Scientist: The target is an endonuclease domain-containing protein from Hyphomicrobiales: MRTSAEVKLWNELRAHRLMGLGFRRQFPIAGYIVDFACSEKKLIVEVDGSQHGQGDAVAGDAARTLRLEQDGWTVLRFWNDDIIPDIDNVCQHIVIAAGLGRASE

The starting binder is a nanobody: EVQLVESGGGLVQPGGSLRLSCAASGFNLFLYEMHWVRQAPGKGLEWIGRIYGLIRPRYAPSLKSLVTISRDNSKNTLYLQMNSLRAEDTATYYCVRDLGPDLDEDLGHWGQGTTVTVSS

Computed backbone of the complex, before any changes:
Amino acid sequence: MRTSAEVKLWNELRAHRLMGLGFRRQFPIAGYIVDFACSEKKLIVEVDGSQHGQGDAVAGDAARTLRLEQDGWTVLRFWNDDIIPDIDNVCQHIVIAAGLGRASE
Amino acid sequence: EVQLVESGGGLVQPGGSLRLSCAASGFNLFLYEMHWVRQAPGKGLEWIGRIYGLIRPRYAPSLKSLVTISRDNSKNTLYLQMNSLRAEDTATYYCVRDLGPDLDEDLGHWGQGTTVTVSS
């Protein structure tokens, strides 16, 4: 259930550590429980298990994502295999999505 | 409205190279996991690779040395560079946002596809 990737990411997000953003864990939104949410930026971060089956695709709930996006949330999904070796880049991705950074030109 | 429009397909000789484009509108391409998928005539869908923000790109092992996925954030456009093309690379190529499990084309946002024919 809680993975080392989820723990690793939470250690970066908790207590406003990432650029002052206020994240909460296991946050209820629209009938779903999301891994991490920053309400001020309407930003959801999901950590999905390492699924290296067919085409690196993992069973995401497309209806879940669509519903959250209809409610104005930006949903970011990261795999365990992306987080563990690349935590700094994952965090920068989140900062850019929150509007506090700049995407590469 | 999410839209994806692939282009750049056509006829190419074996051993040649080709770059496909996918113009995205209605969302910021950098923020979403973007994939390339292809379907050869009479065959099922085959995943090629994906790109996602600053996270390292990933590729199907059989294609890893032959393809490169990139994007231009200022044009909100995704690219697929293909090299050393073979007849078996003949297919319709799709870009996909939020690819579903088992390549289920009822999930995710799919473009219309662009057709590549590798023939002498």

Where do they meet?

Colleague: The site spans a target strand, T74 to F78, the adjoining W79 and D82, and helices around A62 and H93. Binder R50 and R58 form salt bridges with target D82, while binder R97 pairs with target E69. Numbering is sequential along each chain, not by an antibody scheme. All structures and binding effects here are computed, not measured.

Scientist: Each step is compared with the incumbent, the best design so far. What do Y52T, L54Q and R56I do?

Colleague: In CDR2, Y52 lies against target R77, F78 and H93 and hydrogen-bonds to the R77 backbone. Binder L54 touches target N89 and Q92, and R56 grazes target D86. Computed binding goes down, and the variant cannot be placed reliably. Losing the aromatic ring may matter, but no substitution is isolated.

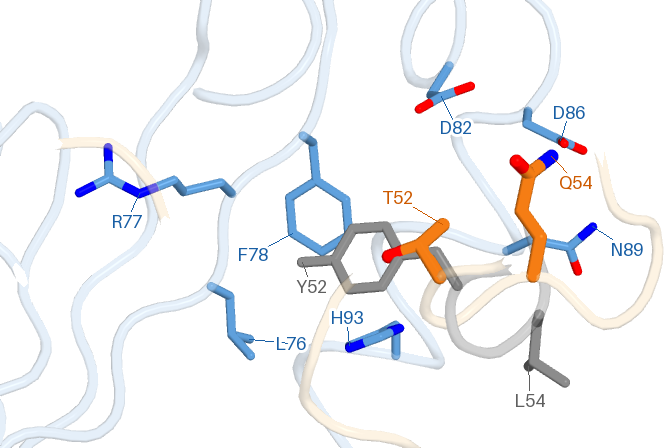
Y52T and L54Q, overlaid on the earlier pose near target R77, F78 and H93, with old side chains gray, new ones orange and target residues blue. Only one of the repeated predictions is pictured each time, with dashes for its possible hydrogen bonds; the text goes by what most predictions agree on, which may be fewer bonds.

Scientist: What about H35L, I55T and R56K?

Colleague: Binder H35 has no lasting contact, I55 rests on target D82, N89 and V90, and R56 skims target D86. The step is predicted to impair binding. No dependable pose emerges, though threonine may be too small and polar to replace isoleucine.

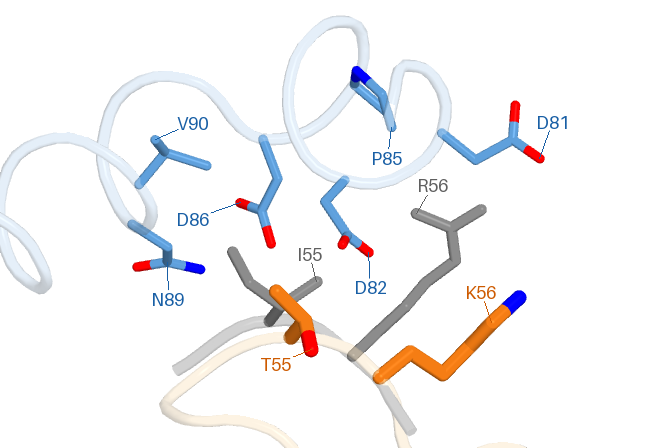
I55T and R56K near target D82, D86, N89 and V90.

Scientist: And E33M, I55L and L107A?

Colleague: E33, in CDR1, hydrogen-bonds to target W79 but sits near the like-charged target D82. Binder I55 has the contacts just described, and L107 brushes target A62. Computed binding goes up sharply, making this the incumbent.

The pose shifts. Binder M33, R50 and R58 all lie against target W79, L55 reaches target F78 and D86, and the L31 backbone bonds to target H93. Binder A107 makes no steady contact. Trading charge repulsion for nonpolar contact with tryptophan plausibly helps, although the substitutions share the credit.

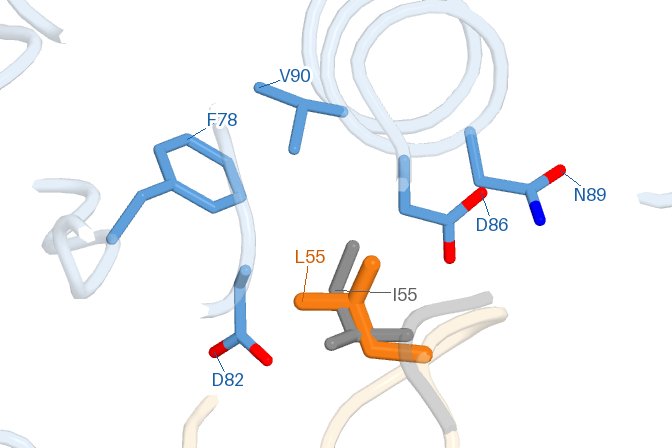
I55L among target F78, D82, D86, N89 and V90.

Scientist: From there, what happens with L31I, Y52F and D102E?

Colleague: Besides its backbone bond, L31 touches target A97. Binder Y52 still bonds to the target R77 backbone, and D102 grazes target G53 and A57. These substitutions are predicted to improve binding and are carried forward.

Binder I31 adds contact with target I96, and E102 settles against target A57. F52 loses the hydrogen bond but keeps the ring's contacts, suggesting that the hydroxyl is dispensable.

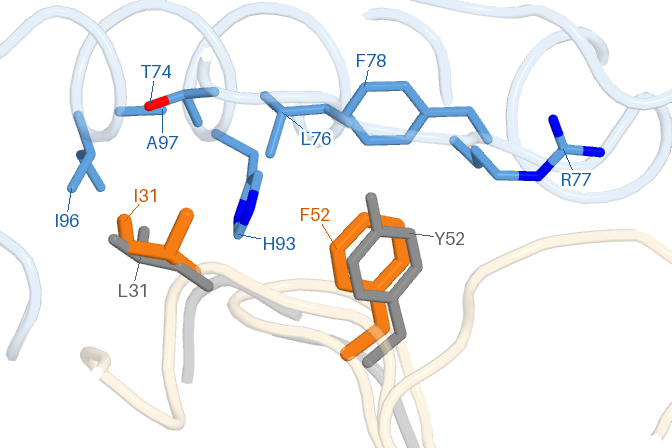
Y52F and L31I beside target R77, F78, H93, I96 and A97.

Scientist: How do Y32R, F52Q and L54W fare?

Colleague: Y32 now only skims target E69, T74 and V75. Binder F52 covers target R77, F78 and H93, and L54 meets target N89 and Q92. Computed binding goes down steeply.

Yet R32 forms a salt bridge with target E69, while Q52 and W54 bond to the target backbone at R77 and A103, respectively. Those polar gains may not repay the loss of the ring against target H93. Binder R58 also leaves target W79.

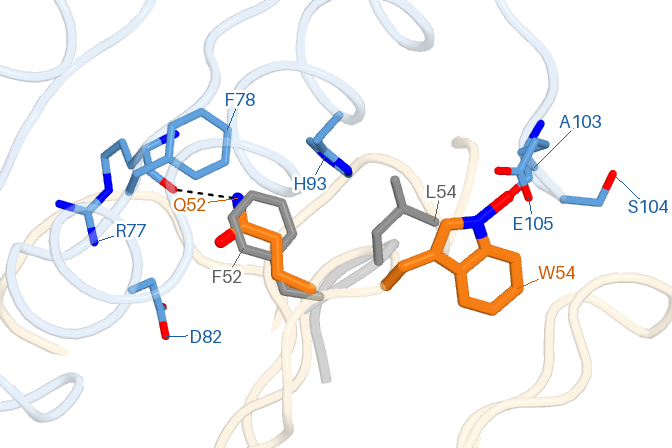
L54W and F52Q near target R77, F78, H93, A103 and S104.

Scientist: In CDR3, what comes of R97G, D98F and A107G?

Colleague: R97 and D98 form salt bridges with target E69 and R77, respectively, and A107 lightly touches target A62. The step is predicted to impair binding severely, with no reliable pose. Both charge pairs are removed, and the glycines may also loosen the loop.

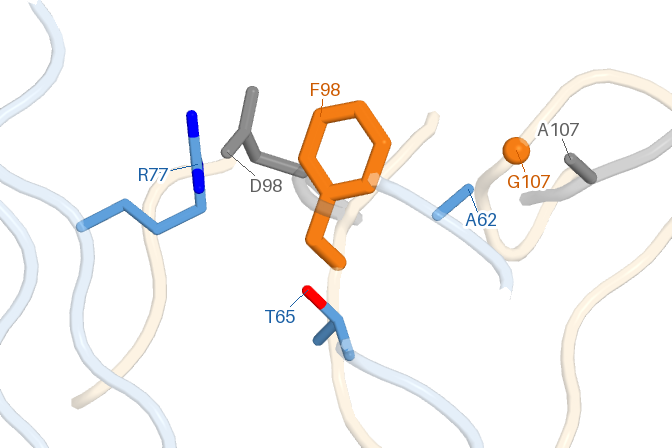
D98F and A107G, overlaid on the earlier pose near target A62, T65 and R77.

Scientist: What about L54N, P101F and D106Y?

Colleague: L54 lies against target N89 and Q92, and P101 against target A57 and D61. Binder D106 has no steady partner. Computed binding goes up, and this becomes the incumbent.

N54 hydrogen-bonds to target S104, but neither new aromatic residue holds a contact. Binder D98 loses its salt bridge, and E102 now sits near the like-charged target D61. The contacts do not readily explain the gain.

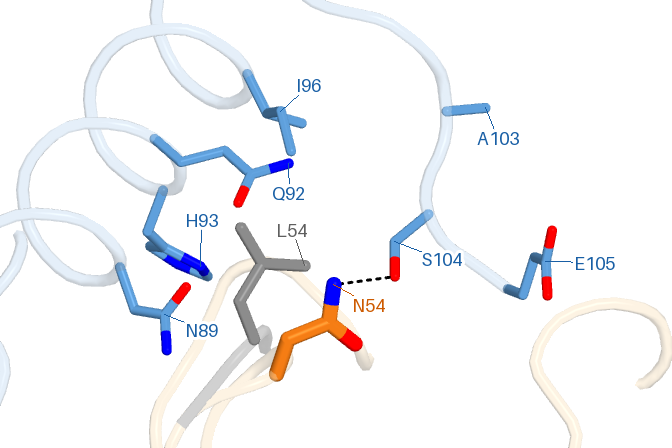
L54N near target N89, Q92, H93 and S104.

Scientist: And F30K, I31V and E102Q?

Colleague: F30 leans on target H93 and I96, and I31 on target I96 and A97. Binder E102 bonds to the backbone of target D61. Here computed binding goes down.

K30 makes only glancing contact, V31 keeps just its backbone bond, Q102 moves to target V58, and N54 loses target S104. Thinner nonpolar cover over the target helix is a likely cost.

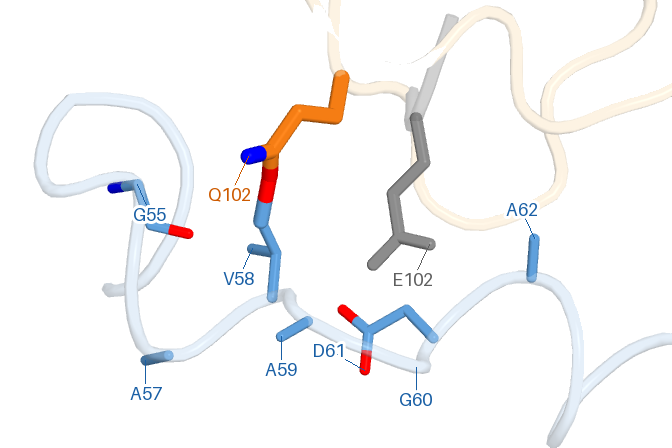
E102Q beside target A57, V58 and D61.

Scientist: What follows from M33E, N54L and Y106A?

Colleague: M33 rests on target W79, N54 bonds to target S104, and Y106 has no stable contact. Computed binding goes down a long way, and the pose is uncertain. Returning an acid near target D82 is a reasonable suspect, though it does not come alone.

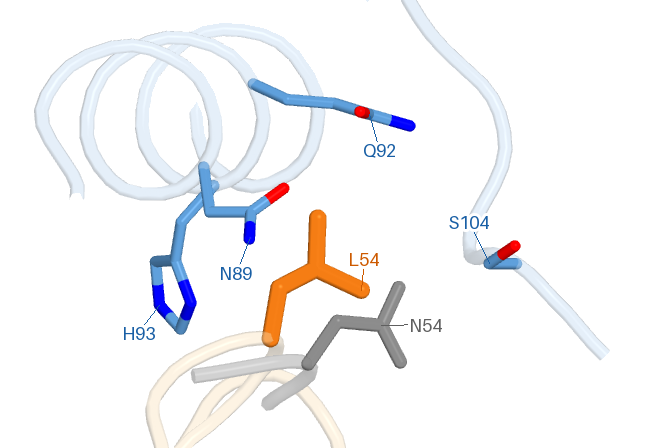
N54L near target N89, Q92, H93 and S104.

Scientist: How about F30Y, N54D and L99V?

Colleague: F30 touches target H93 and I96, and N54 bonds to target S104. Binder L99 nestles against target A62, T65 and L66, its backbone bonding to the first two. Computed binding is about level, so the incumbent stays.

Y30 and D54 preserve the old contacts, with Y30 adding target A103. The shorter V99 loses target L66 and the bond to A62. These effects may be small or may cancel.

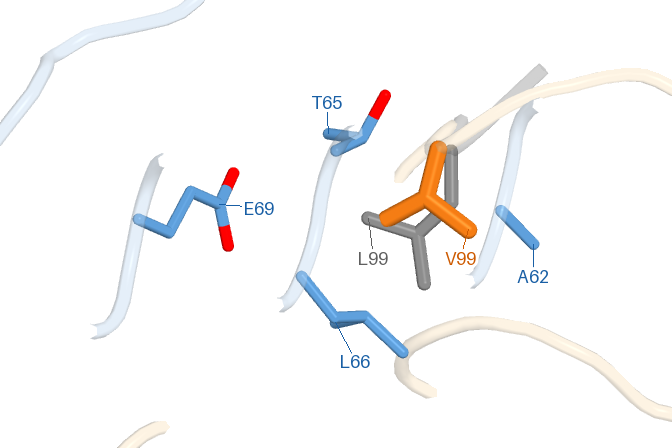
L99V beside target A62, T65, L66 and E69.

Scientist: What do M33E, F52Y and E102R do?

Colleague: M33 contacts target W79, F52 meets target F78 and H93, and E102 bonds to the target D61 backbone. The combination is predicted to impair binding greatly.

Y52 regains its bond to target R77, E33 bonds to target H52, and R102 just reaches target A59. However, binder W47, R50 and R58 all lose target W79, suggesting that the cluster around this tryptophan matters more than the added bonds.

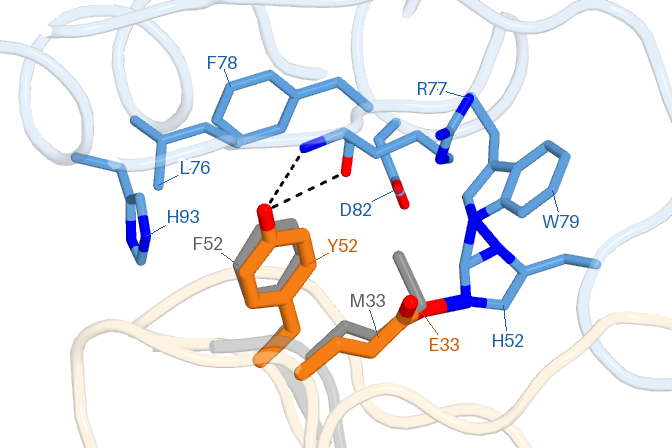
F52Y and M33E near target H52, R77, F78, W79 and D82.

Scientist: And M33E with E102D and Y106A?

Colleague: Again M33 starts on target W79 and E102 on the target D61 backbone, with Y106 unengaged. Computed binding goes down sharply.

E33 still touches target W79 but lies near D82's negative charge, and binder W47 and R50 leave the tryptophan. The shorter D102 holds no contact. Every return to glutamate at 33 accompanies a large loss, which implicates it without isolating it.

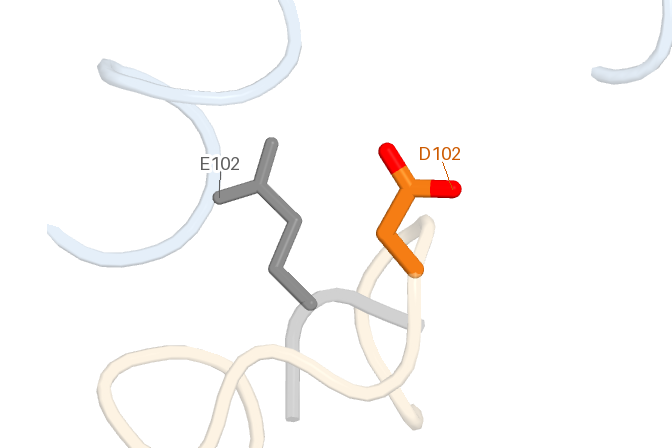
E102D, with the old binder overlaid on the new pose.

Scientist: What happens with Y32A, R58Y and Y106F?

Colleague: Y32 touches target T74, while Y106 has no regular partner. Binder R58 lies along target W79 and D81, bonds to the D81 backbone and pairs with D82. This step is predicted to impair binding strongly.

Y58 keeps those contacts except the salt bridge, and neither A32 nor F106 engages the target. Losing the positive charge, the ring at 32, or both could be responsible.

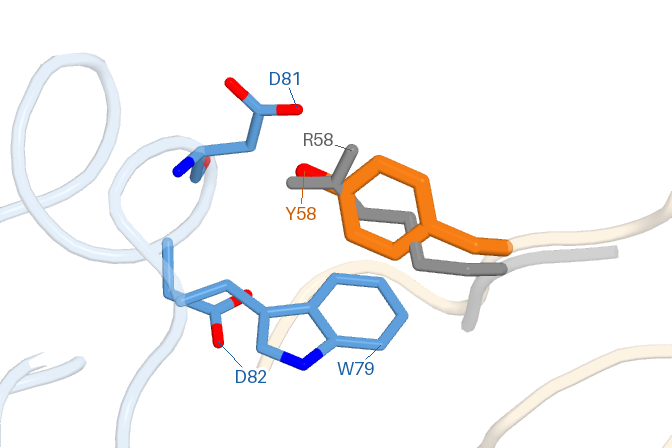
R58Y beside target W79, D81 and D82.

Scientist: Suppose Y32A comes with F52L and Y106N?

Colleague: Y32 starts against target T74 and F52 against target F78 and H93, with Y106 still unengaged. Computed binding goes down heavily.

A32 loses its contact, L52 retains the same partners, and N106 grazes target A62. Leucine may fill the space less well than a flat ring, but alanine at 32 is common to this loss and the previous one.

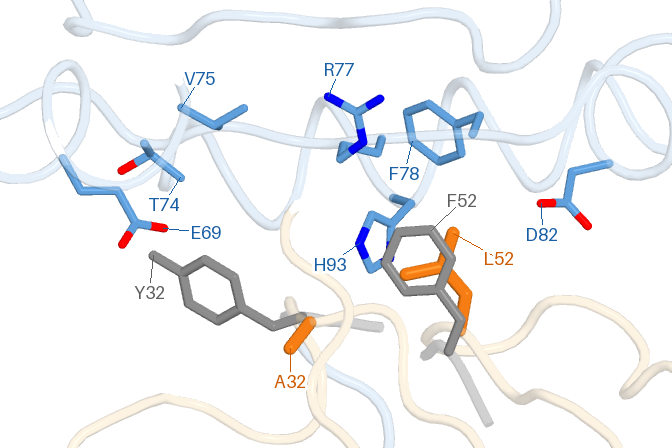
F52L and Y32A near target T74, F78 and H93.

Scientist: What about Y32F, N54V and Y106T?

Colleague: Y32 meets target T74, N54 bonds to target S104, and Y106 holds nothing steadily. Computed binding is essentially unchanged, and the incumbent remains.

F32 keeps the contact, suggesting that the ring suffices. V54 exchanges the hydrogen bond for contact with target N89, Q92 and H93, while T106 stays unengaged. Both of those positions appear tolerant.

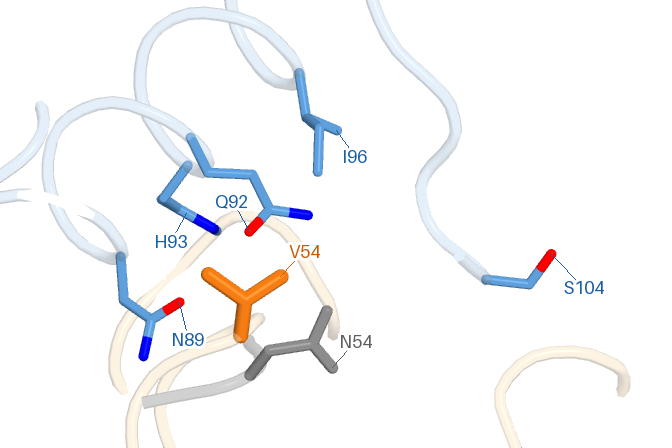
N54V among target N89, Q92, H93 and S104.

Scientist: And Y32F with F52A and E102G?

Colleague: Y32 rests on target T74, F52 on target F78 and H93, and E102 bonds to the target D61 backbone. Together they are predicted to impair binding severely.

F32 again keeps its contact, but A52 scarcely reaches target H93, which binder F30 also loses. G102 merely skims target V58. Since Y32F appears tolerated in the previous step, the shortened side chains at 52 and 102 are likelier causes.

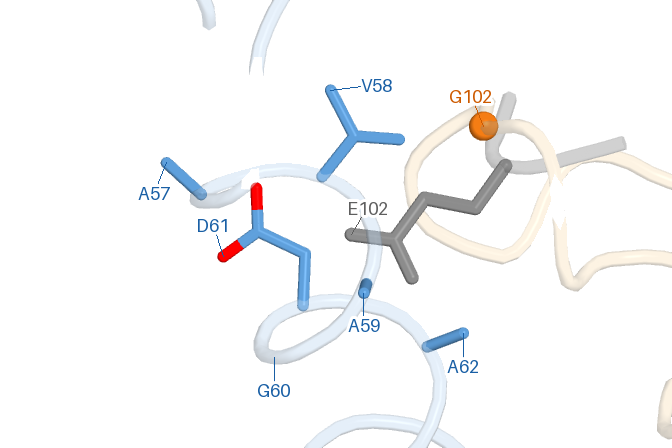
E102G near target A57, V58 and D61.

Scientist: Which design comes out best overall?

Colleague: The incumbent from step seven, carrying L31I, E33M, Y52F, L54N, I55L, P101F, D102E, D106Y and L107A. Its interface is modelled confidently, and its predicted binding is far better than at the start. Its sequence is: EVQLVESGGGLVQPGGSLRLSCAASGFNLFIYMMHWVRQAPGKGLEWIGRIFGNLRPRYAPSLKSLVTISRDNSKNTLYLQMNSLRAEDTATYYCVRDLGFELDEYAGHWGQGTTVTVSS

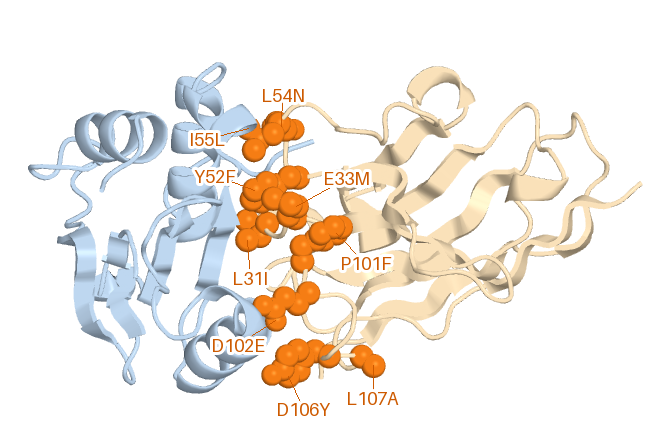
The whole final complex, with the target pale blue, the binder pale orange and side chains differing from the start as orange spheres.

Scientist: So what does this target want from a binder?

Colleague: The predictions favor nonpolar contact supported by complementary charges. That means methionine at binder 33 against target W79, aromatic rings at binder 30, 32 and 52, isoleucine at 31 against target I96 and A97, and leucine at 55 beside target F78. They favor keeping binder R50 and R58 by target D82, R97 by target E69, and L99 and E102 along the target helix around A62. Binder positions 54 and 106 seem more permissive.

Because substitutions come in groups, individual preferences remain inferences. Still, the predictions argue against an acid at 33, stripping the rings from 32 or 52, or removing the arginine salt bridges, and added hydrogen bonds do not reliably make up for lost nonpolar contact.